Side-chain choices in a minibinder against a DUF309 protein

The starting design is a helical minibinder of 72 residues that lies against a largely helical face of its target, a DUF309 domain-containing protein from Halobacteria. All structures and binding effects here come from computation, not from experiment.

Target sequence: MHDQLRAGAAVYNDGHYHAAHDAWEEHWLDLESGTDDEQLLHGLIQLSGAVFHAHRGNWQGTVGLADSARGYLDGLPATYRGVALASLRDYLASLSADPELIERRSPVRIEHDGVTPTLDSLDVAETGIAAVTLAQEFGYDEGPIERARTYARRDLEDGDDDSRFISLLFDFVREEKHRGIVYQRLSEHAGKRQAREEDVEGLFSDLE

Starting binder sequence: MKKLTQEEVEELAEEIIEESGGDPEKAKELVEEAVKELTLASALMLAKEMMFSGEGVDIYDLIRKAKEEMEQ

Here is the predicted structure of the unmutated complex.
């Protein structure tokens, strides 16, 4: 849960409100209804939806989602799972009362453990989540990115801190100007790695 | 249970929003009926579409409740 929280918060804080929802949704679905963890993620999902609609001028949707988000967050402590909730609740109340506020002030940012997560502040695991989450919004297929994420994790576990998958995932998330070239390299390296692993599996099958 | 493509989900969401006439409670009633025939994956696609493209209706609790009822 920690990695999904930080990755989603960084994606949200970078202004990708539609994409941020995807970072939290899958984990949220597996949580027991009514638990504090379920309420936290549900509230964050609705916060990102409210802000998304506010930027698009959908005032009715903004009010409805802001009120919904408040409902999920109101029962939680001022800080929960490291997430600062008081500022989120205050913002949601203001947005619900005056959705045109979005035109006058920047949206509230999500704080975790006393800092505002950004895409530049994520570790390897969190960056892998953010990369997959942002792939569709950036216009790329998720498959190669998810495969590269898997190989980066395995390389890190094997002590290969210099893995090209690790560095390319950071570049994909952080480097807007070169993202197309970075994606091409990620896809090529993942394809080559997959082919090598399939060749090894074929040799074992032949030894039967 | 019926699995929908993204395009079919978009069409269903548009139909629900139009029929509801901007009334969130009516939209929720229409979604509740529609998801009874959908796979969980398709229902979640509908929930996302309803939240981000239409009136911004929160139907995630309806999807979770429907999933729990199917498991009983």
């Amino acid at each position: 849960m920690h990695d999904q929280l930080r990755a989603g918060a960084a994606v949200y804080n970078d202004g990708h409100y539609h994409a941020a929802h995807d970072a939290w949704e899958e984990h949220w679905l597996d949580l027991e209804s009514g638990t504090d963890d379920e309420q936290l993620l549900h509230g964050l999902i609705q916060l990102s939806g409210a802000v998304f609609h506010a930027h698009r001028g959908n005032w009715q949707g903004t009010v409805g989602l802001a009120d919904s988000a408040r409902g999920y967050l109101d029962g939680l402590p001022a800080t929960y799972r490291g997430v600062a909730l008081a500022s989120l609740r205050d913002y949601l109340a203001s947005l619900s009362a005056d959705p045109e506020l979005i035109e006058r002030r920047s949206p509230v940012r999500i704080e975790h453990d006393g800092v505002t997560p950004t895409l530049d502040s994520l570790d390897v695991a969190e960056t892998g989540i953010a990369a997959v989450t942002l792939a569709q919004e950036f216009g790329y297929d998720e498959g190669p990115i998810e495969r590269a994420r898997t190989y980066a994790r395995r390389d890190l576990e094997d002590g290969d801190d210099d893995s090209r998958f690790i560095s390319l995932l950071f570049d994909f998330v952080r480097e807007e100007k070169h993202r197309g070239i970075v994606y091409q390299r990620l896809s090529e390296h993942a394809g080559k790695r997959q082919a090598r692993e399939e060749d090894v599996e074929g040799l074992f099958s032949d030894l039967e | 249970m019926k699995k929908l493509t993204q395009e079919e989900v978009e069409e269903l969401a548009e139909e629900i929003i139009e029929e509801s006439g901007g009334d969130p409670e009516k939209a929720k009633e229409l979604v509740e009926e529609a998801v009874k025939e959908l796979t969980l994956a398709s229902a979640l696609m509908l929930a996302k579409e309803m939240m981000f493209s239409g009136e911004g209706v929160d139907i995630y609790d309806l999807i979770r409740k429907a999933k729990e009822e199917m498991e009983q």

On the binder's third helix, L44 rests on target L29, K48 forms a salt bridge with target D22, M51 lies against target I45 and L65, and F52 meets target H18, H21, G49 and F52. In the following loop, the G54 backbone hydrogen-bonds to target N58, and D58 to target Q46, S68 and Y72. The fourth helix sets Y60 and R64 against target W28, and K67 against target L29. Each mutant is made from, and compared with, the best design so far, called the current lead. Edited positions are always the binder's.

In the event of a change from E to L at position 55, affinity for the target will probably increase greatly. This loop glutamate only grazes target N58, Q60 and G61, and leucine likewise grazes N58 and G61. Elsewhere, binder R64 gains a hydrogen bond to target S33, and binder L44 shifts from target L29 to E25. An uncharged residue may help the loop settle, although its own contacts do not explain so large a gain. This mutant becomes the current lead.

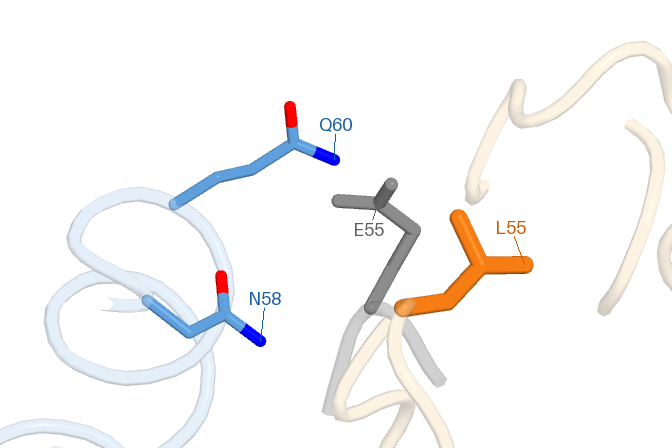
E to L at position 55, with the old side chain gray, the new one orange, and target N58 and Q60 blue. Dashes in these pictures mark polar contacts in a single prediction; the text goes by what most predictions agree on, which may be fewer bonds.

The G to Y mutation at position 54 severely compromises predicted affinity. The backbone hydrogen bond to target N58 survives, but the ring adds no contact, and binder M51 and D58 lose their packing against target L65 and S68, respectively. Glycine may allow a loop shape that tyrosine resists, and it stays.

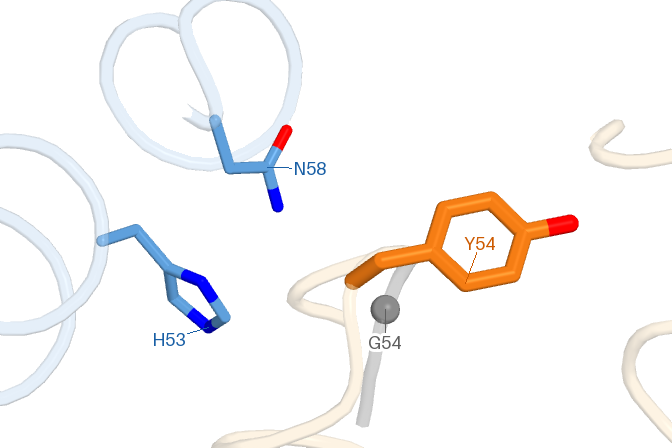
G to Y at position 54, with target H53 and N58.

After the edit of Y to W at position 60, modelled affinity is lower. Tyrosine, on the fourth helix, nestles among target E25, W28, H42 and I45 and hydrogen-bonds to E25. Tryptophan keeps that packing and adds target H21, but loses the bond. The hydroxyl seems more useful than a larger ring, and tyrosine is retained.

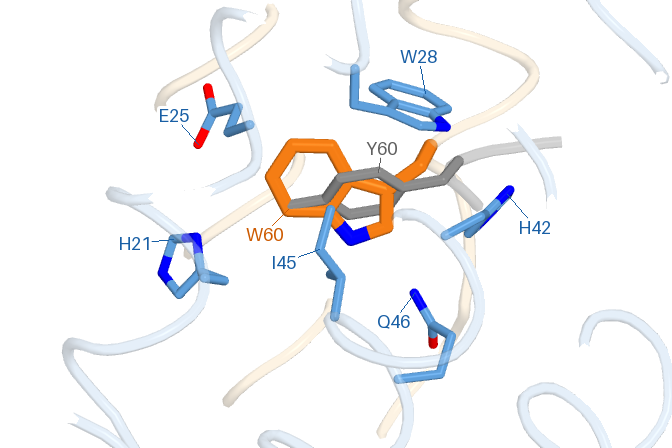
Y to W at position 60, with target H21, E25, W28, H42, I45 and Q46.

With D to L at position 58, the binder is predicted to bind far less tightly. The loop aspartate hydrogen-bonds to target Q46 and S68, which a leucine side chain cannot do. The mutant cannot be placed reliably on the target, so the loss of a polar anchor is only a likely explanation. Aspartate stays.

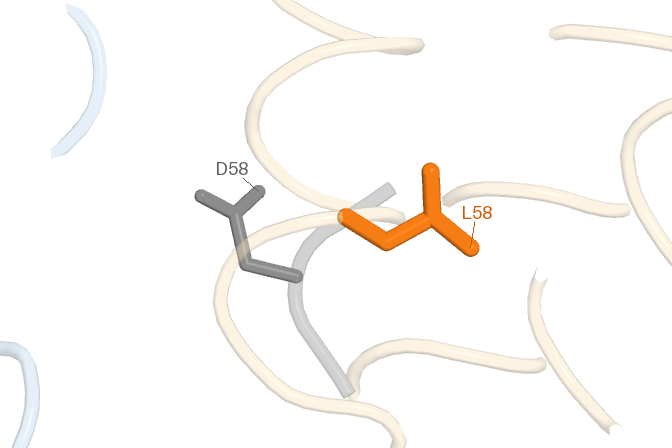
D to L at position 58, with the old binder laid onto the new pose.

When it comes to K to Q at position 67, computed binding gets worse. Lysine reaches from the fourth helix to hydrogen-bond with the backbone of target L29 and L31, whereas glutamine holds no lasting contact. A long, positively charged side chain probably suits these backbone oxygens better, and the current lead is unchanged.

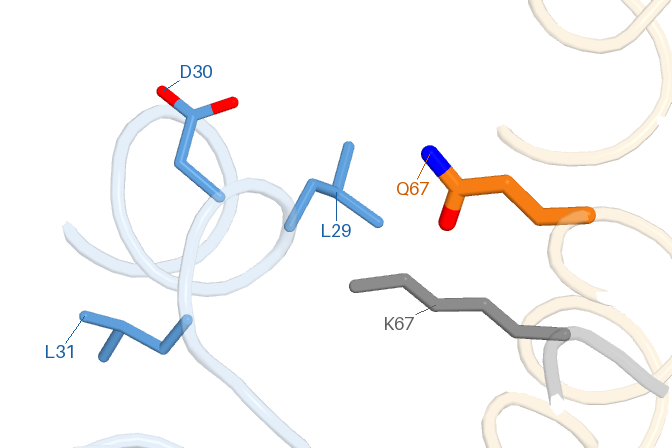
K to Q at position 67, with target L29, D30 and L31.

Should R change to E at position 64, affinity is expected to fall sharply. Arginine, on the same helix, forms a salt bridge with target E38 and hydrogen-bonds to target S33 and the backbone of W28 and L31. Glutamate still bonds to W28 and S33, but puts a negative charge beside E38. Repulsion is the likely cost, and the edit is dropped.

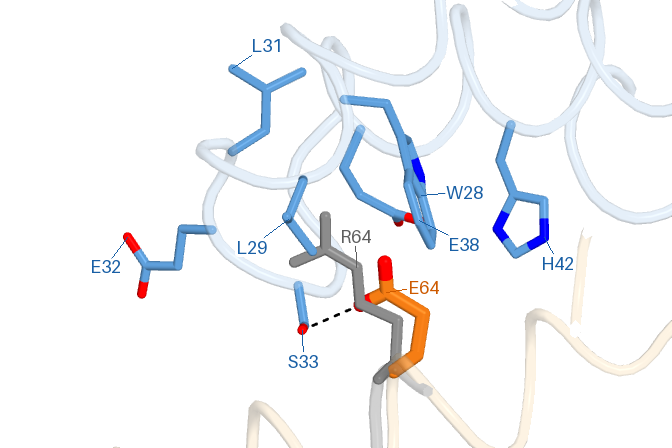
R to E at position 64, with target residues including W28, L31, S33 and E38.

The V to F mutation at position 57 greatly reduces predicted affinity. Both residues only brush target L65 from the loop, but in the mutant, binder M51 no longer lies against L65, nor binder D58 against target S68. The larger side chain may disturb its neighbours, and valine is kept.

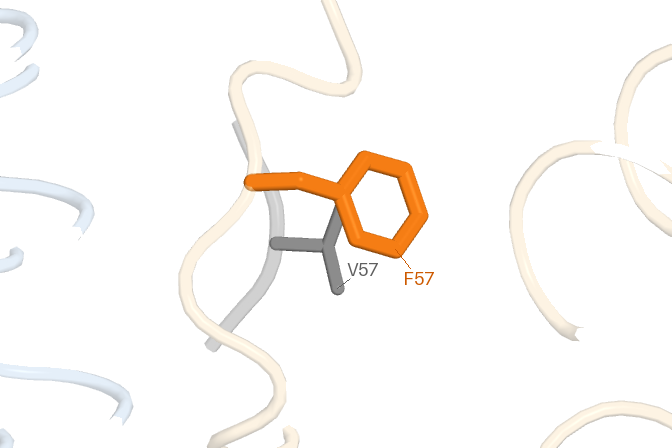
V to F at position 57 of the binder.

After D to I at position 61, computed affinity is much lower. Aspartate, early in the fourth helix, touches target H42 and Y72 only lightly. With isoleucine the binder adopts a different pose, in which the new residue skims target L29. Such faint contacts do not explain the rearrangement. The edit is set aside.

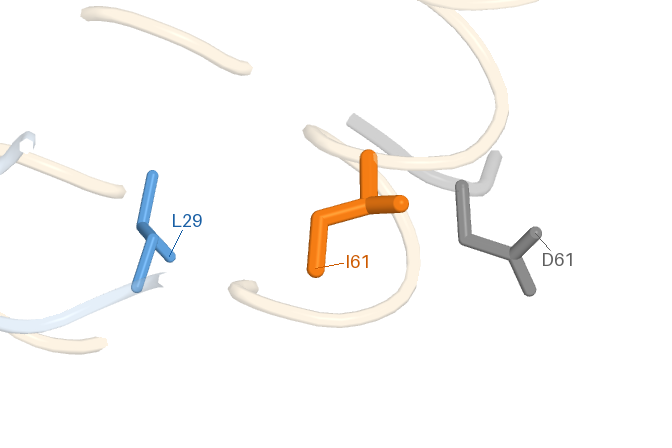
D to I at position 61, with target L29 and the old binder laid onto the new pose.

With G to R at position 56, the modelled binder appears to bind far less tightly. This loop glycine sits at the edge of contact with target H53, N58, G61 and L65. Arginine may be too large for the space or may distort the loop, but no dependable pose emerges to show which. Glycine remains.

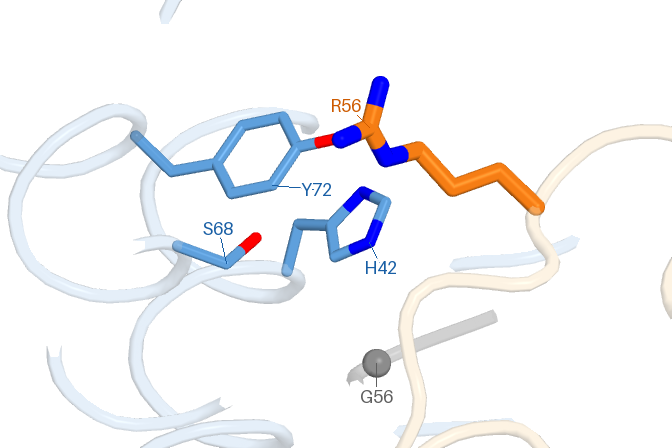
G to R at position 56, with target H42, S68 and Y72 and the old binder laid onto the new pose.

As for L to I at position 30, predicted binding gets better. Neither residue, on the second helix, keeps any contact with the target. Yet binder M51 now reaches target H21, and binder S53 gains a backbone hydrogen bond to target H53. The effect is presumably indirect, perhaps through the packing of the binder's own helices. I30 joins L55 in the current lead.

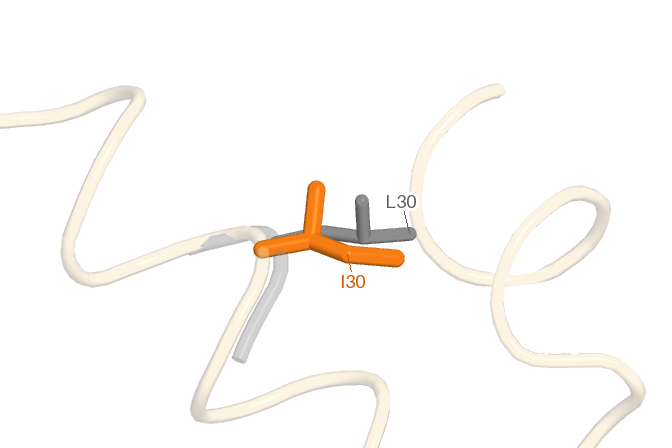
L to I at position 30 of the binder.

In the event of G to N at position 56, affinity is expected to decrease greatly. Asparagine trades glycine's glancing contacts for packing against target G64, while binder D58 loses its hydrogen bond and packing with target Q46. Together with the arginine mutant, this suggests that the loop does best without a side chain here, and glycine again stays.

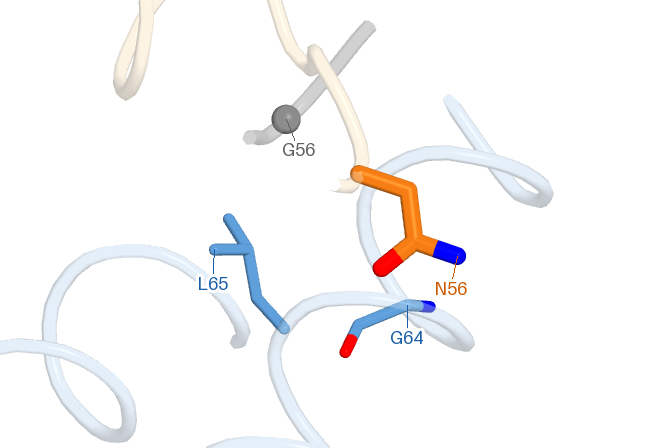
G to N at position 56, with target G64 and L65 and the old binder laid onto the new pose.

The F to L mutation at position 52 strongly compromises computed affinity. From the third helix, phenylalanine lies against target H18, H21 and F52. Leucine loses H21, and neighbouring binder M51 leaves target I45 and L65 for G49. A flat ring probably fills this aromatic patch better than a smaller, branched chain. The edit is not kept.

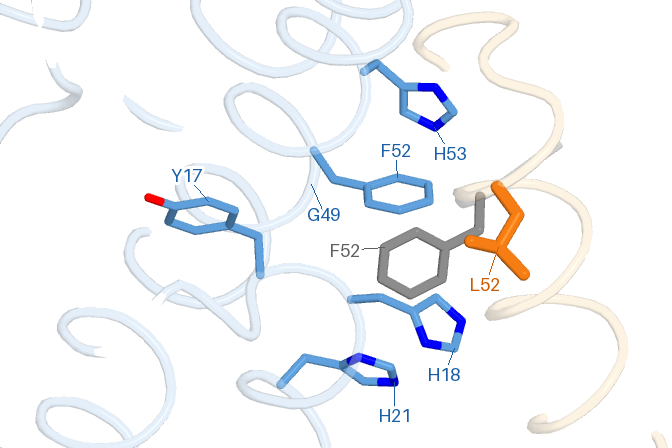
F to L at binder position 52, with target residues including H18, H21 and F52.

After F to W at position 52, predicted affinity is also much lower. Tryptophan keeps phenylalanine's partners, adds target Y17, S48 and G49, and hydrogen-bonds to H21. However, binder M51 loses target H21 and L65. Both replacements seem to unsettle the methionine, so extra contacts at one position need not improve the whole interface. Phenylalanine stays.

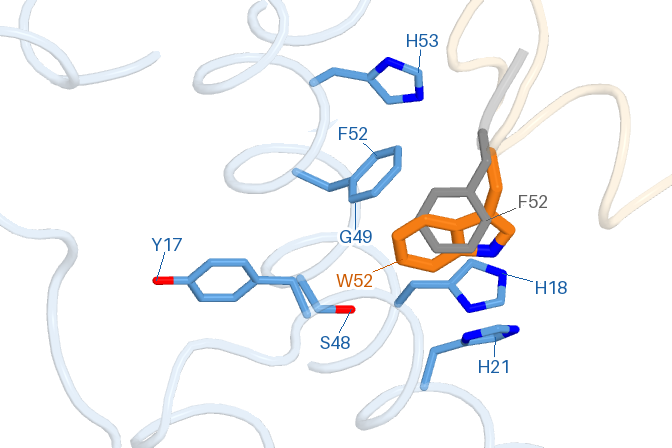
F to W at binder position 52, with target residues including Y17, H18, H21, S48 and F52.

With I to V at position 63, the binder is predicted to bind more tightly. Both residues merely graze target L29 from the fourth helix, and no contacts change elsewhere, so the benefit of the smaller side chain is unexplained. V63 is carried forward with I30 and L55.

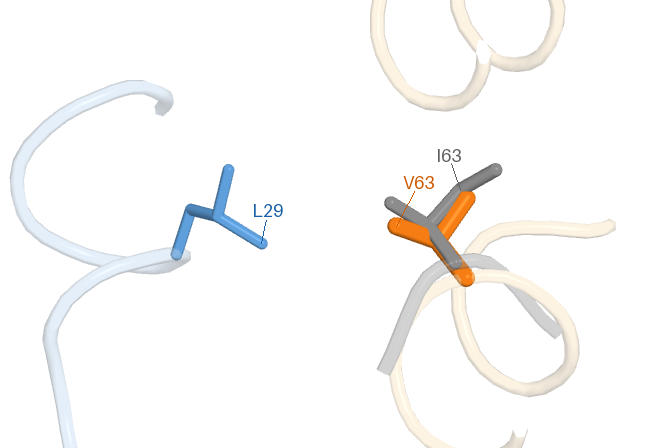
I to V at position 63, with target L29.

When it comes to R to K at position 64, computed binding stays about where it was. Lysine lacks arginine's salt bridge to target E38 and its bond to target S33, but still lies against E38 and hydrogen-bonds to the backbone of target W28, L29 and L31. Set beside the glutamate mutant, this suggests that positive charge matters more than the exact bonding pattern. The current lead keeps arginine.

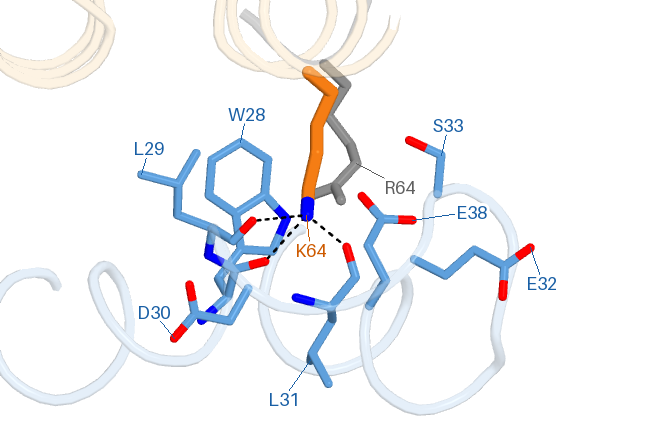
R to K at position 64, with target residues including W28, L29, L31, S33 and E38.

Should L change to A at position 44, affinity is expected to drop steeply. Leucine, on the third helix, rests against target E25, whereas alanine hardly reaches E25 or L29. Binder M51 also loses target H21, and binder D58 loses target S68. Leucine's bulk may help seat the whole binder, and it is retained.

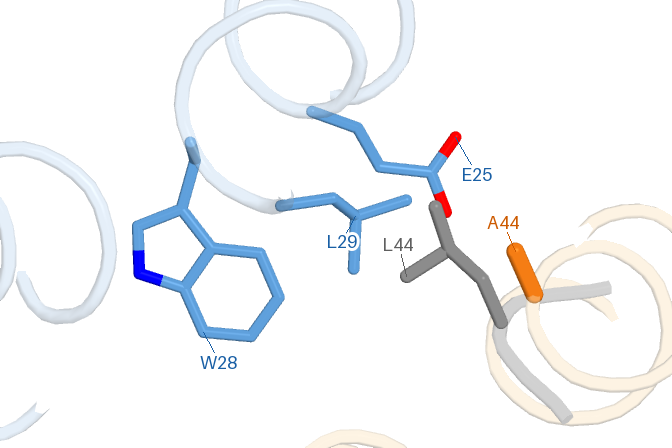
L to A at position 44, with target E25, W28 and L29.

The K to F mutation at position 67 greatly weakens predicted affinity. Lysine's hydrogen bonds to the backbone of target L29 and L31 disappear, the ring finds no stable partner, and binder D58 again loses target S68. As with glutamine, losing the hold on this target loop is a likely cause. Lysine stays.

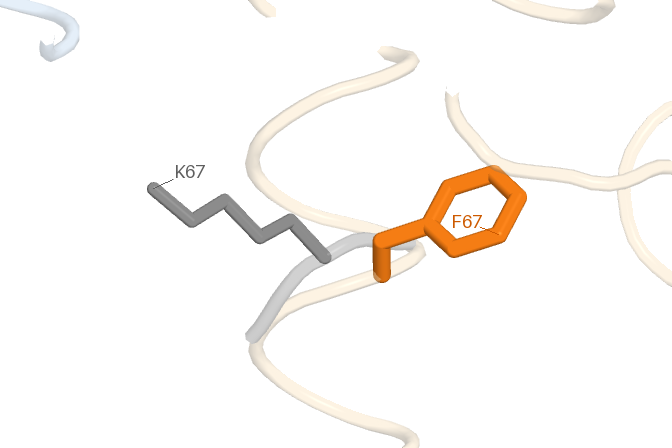
K to F at position 67, with the old binder laid onto the new pose.

The best design of the series combines E to L at position 55, L to I at position 30 and I to V at position 63. Its interface is modelled with confidence, and it is predicted to bind far better than the starting design.

Final binder sequence: MKKLTQEEVEELAEEIIEESGGDPEKAKEIVEEAVKELTLASALMLAKEMMFSGLGVDIYDLVRKAKEEMEQ

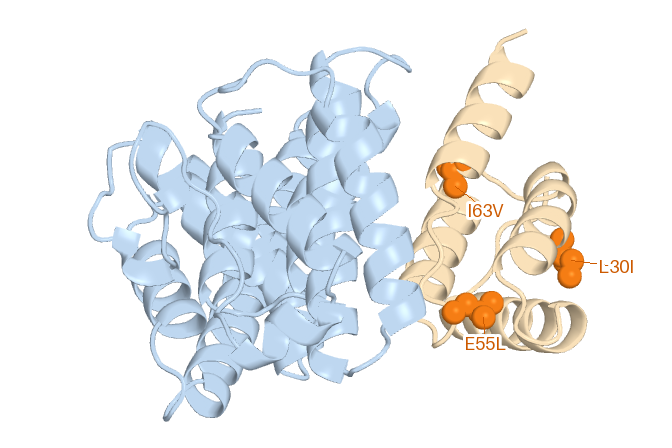
The final complex, with the target pale blue, the binder pale orange and the side chains that differ from the start as orange spheres.

Against this target, the predictions favor a binder whose third helix supplies well-fitted nonpolar groups: leucine at 44 against target E25, methionine at 51 against target I45 and L65, and phenylalanine at 52, rather than leucine or tryptophan, against target H18, H21 and F52. In the loop they favor glycine at 54 and 56, and aspartate at 58 to hydrogen-bond with target H42, Q46 and S68. On the fourth helix they favor tyrosine at 60 for target E25, arginine or lysine at 64 beside target E38, and lysine at 67 for the backbone of target L29 and L31.

Binder positions with little or no target contact also matter, with I30, L55, V57, D61 and V63 preferred over the alternatives tried. The predictions argue against added bulk at 54, 56 or 57, trimming 44 to alanine, a negative charge at 64, and nonpolar replacements at 58, 61 or 67.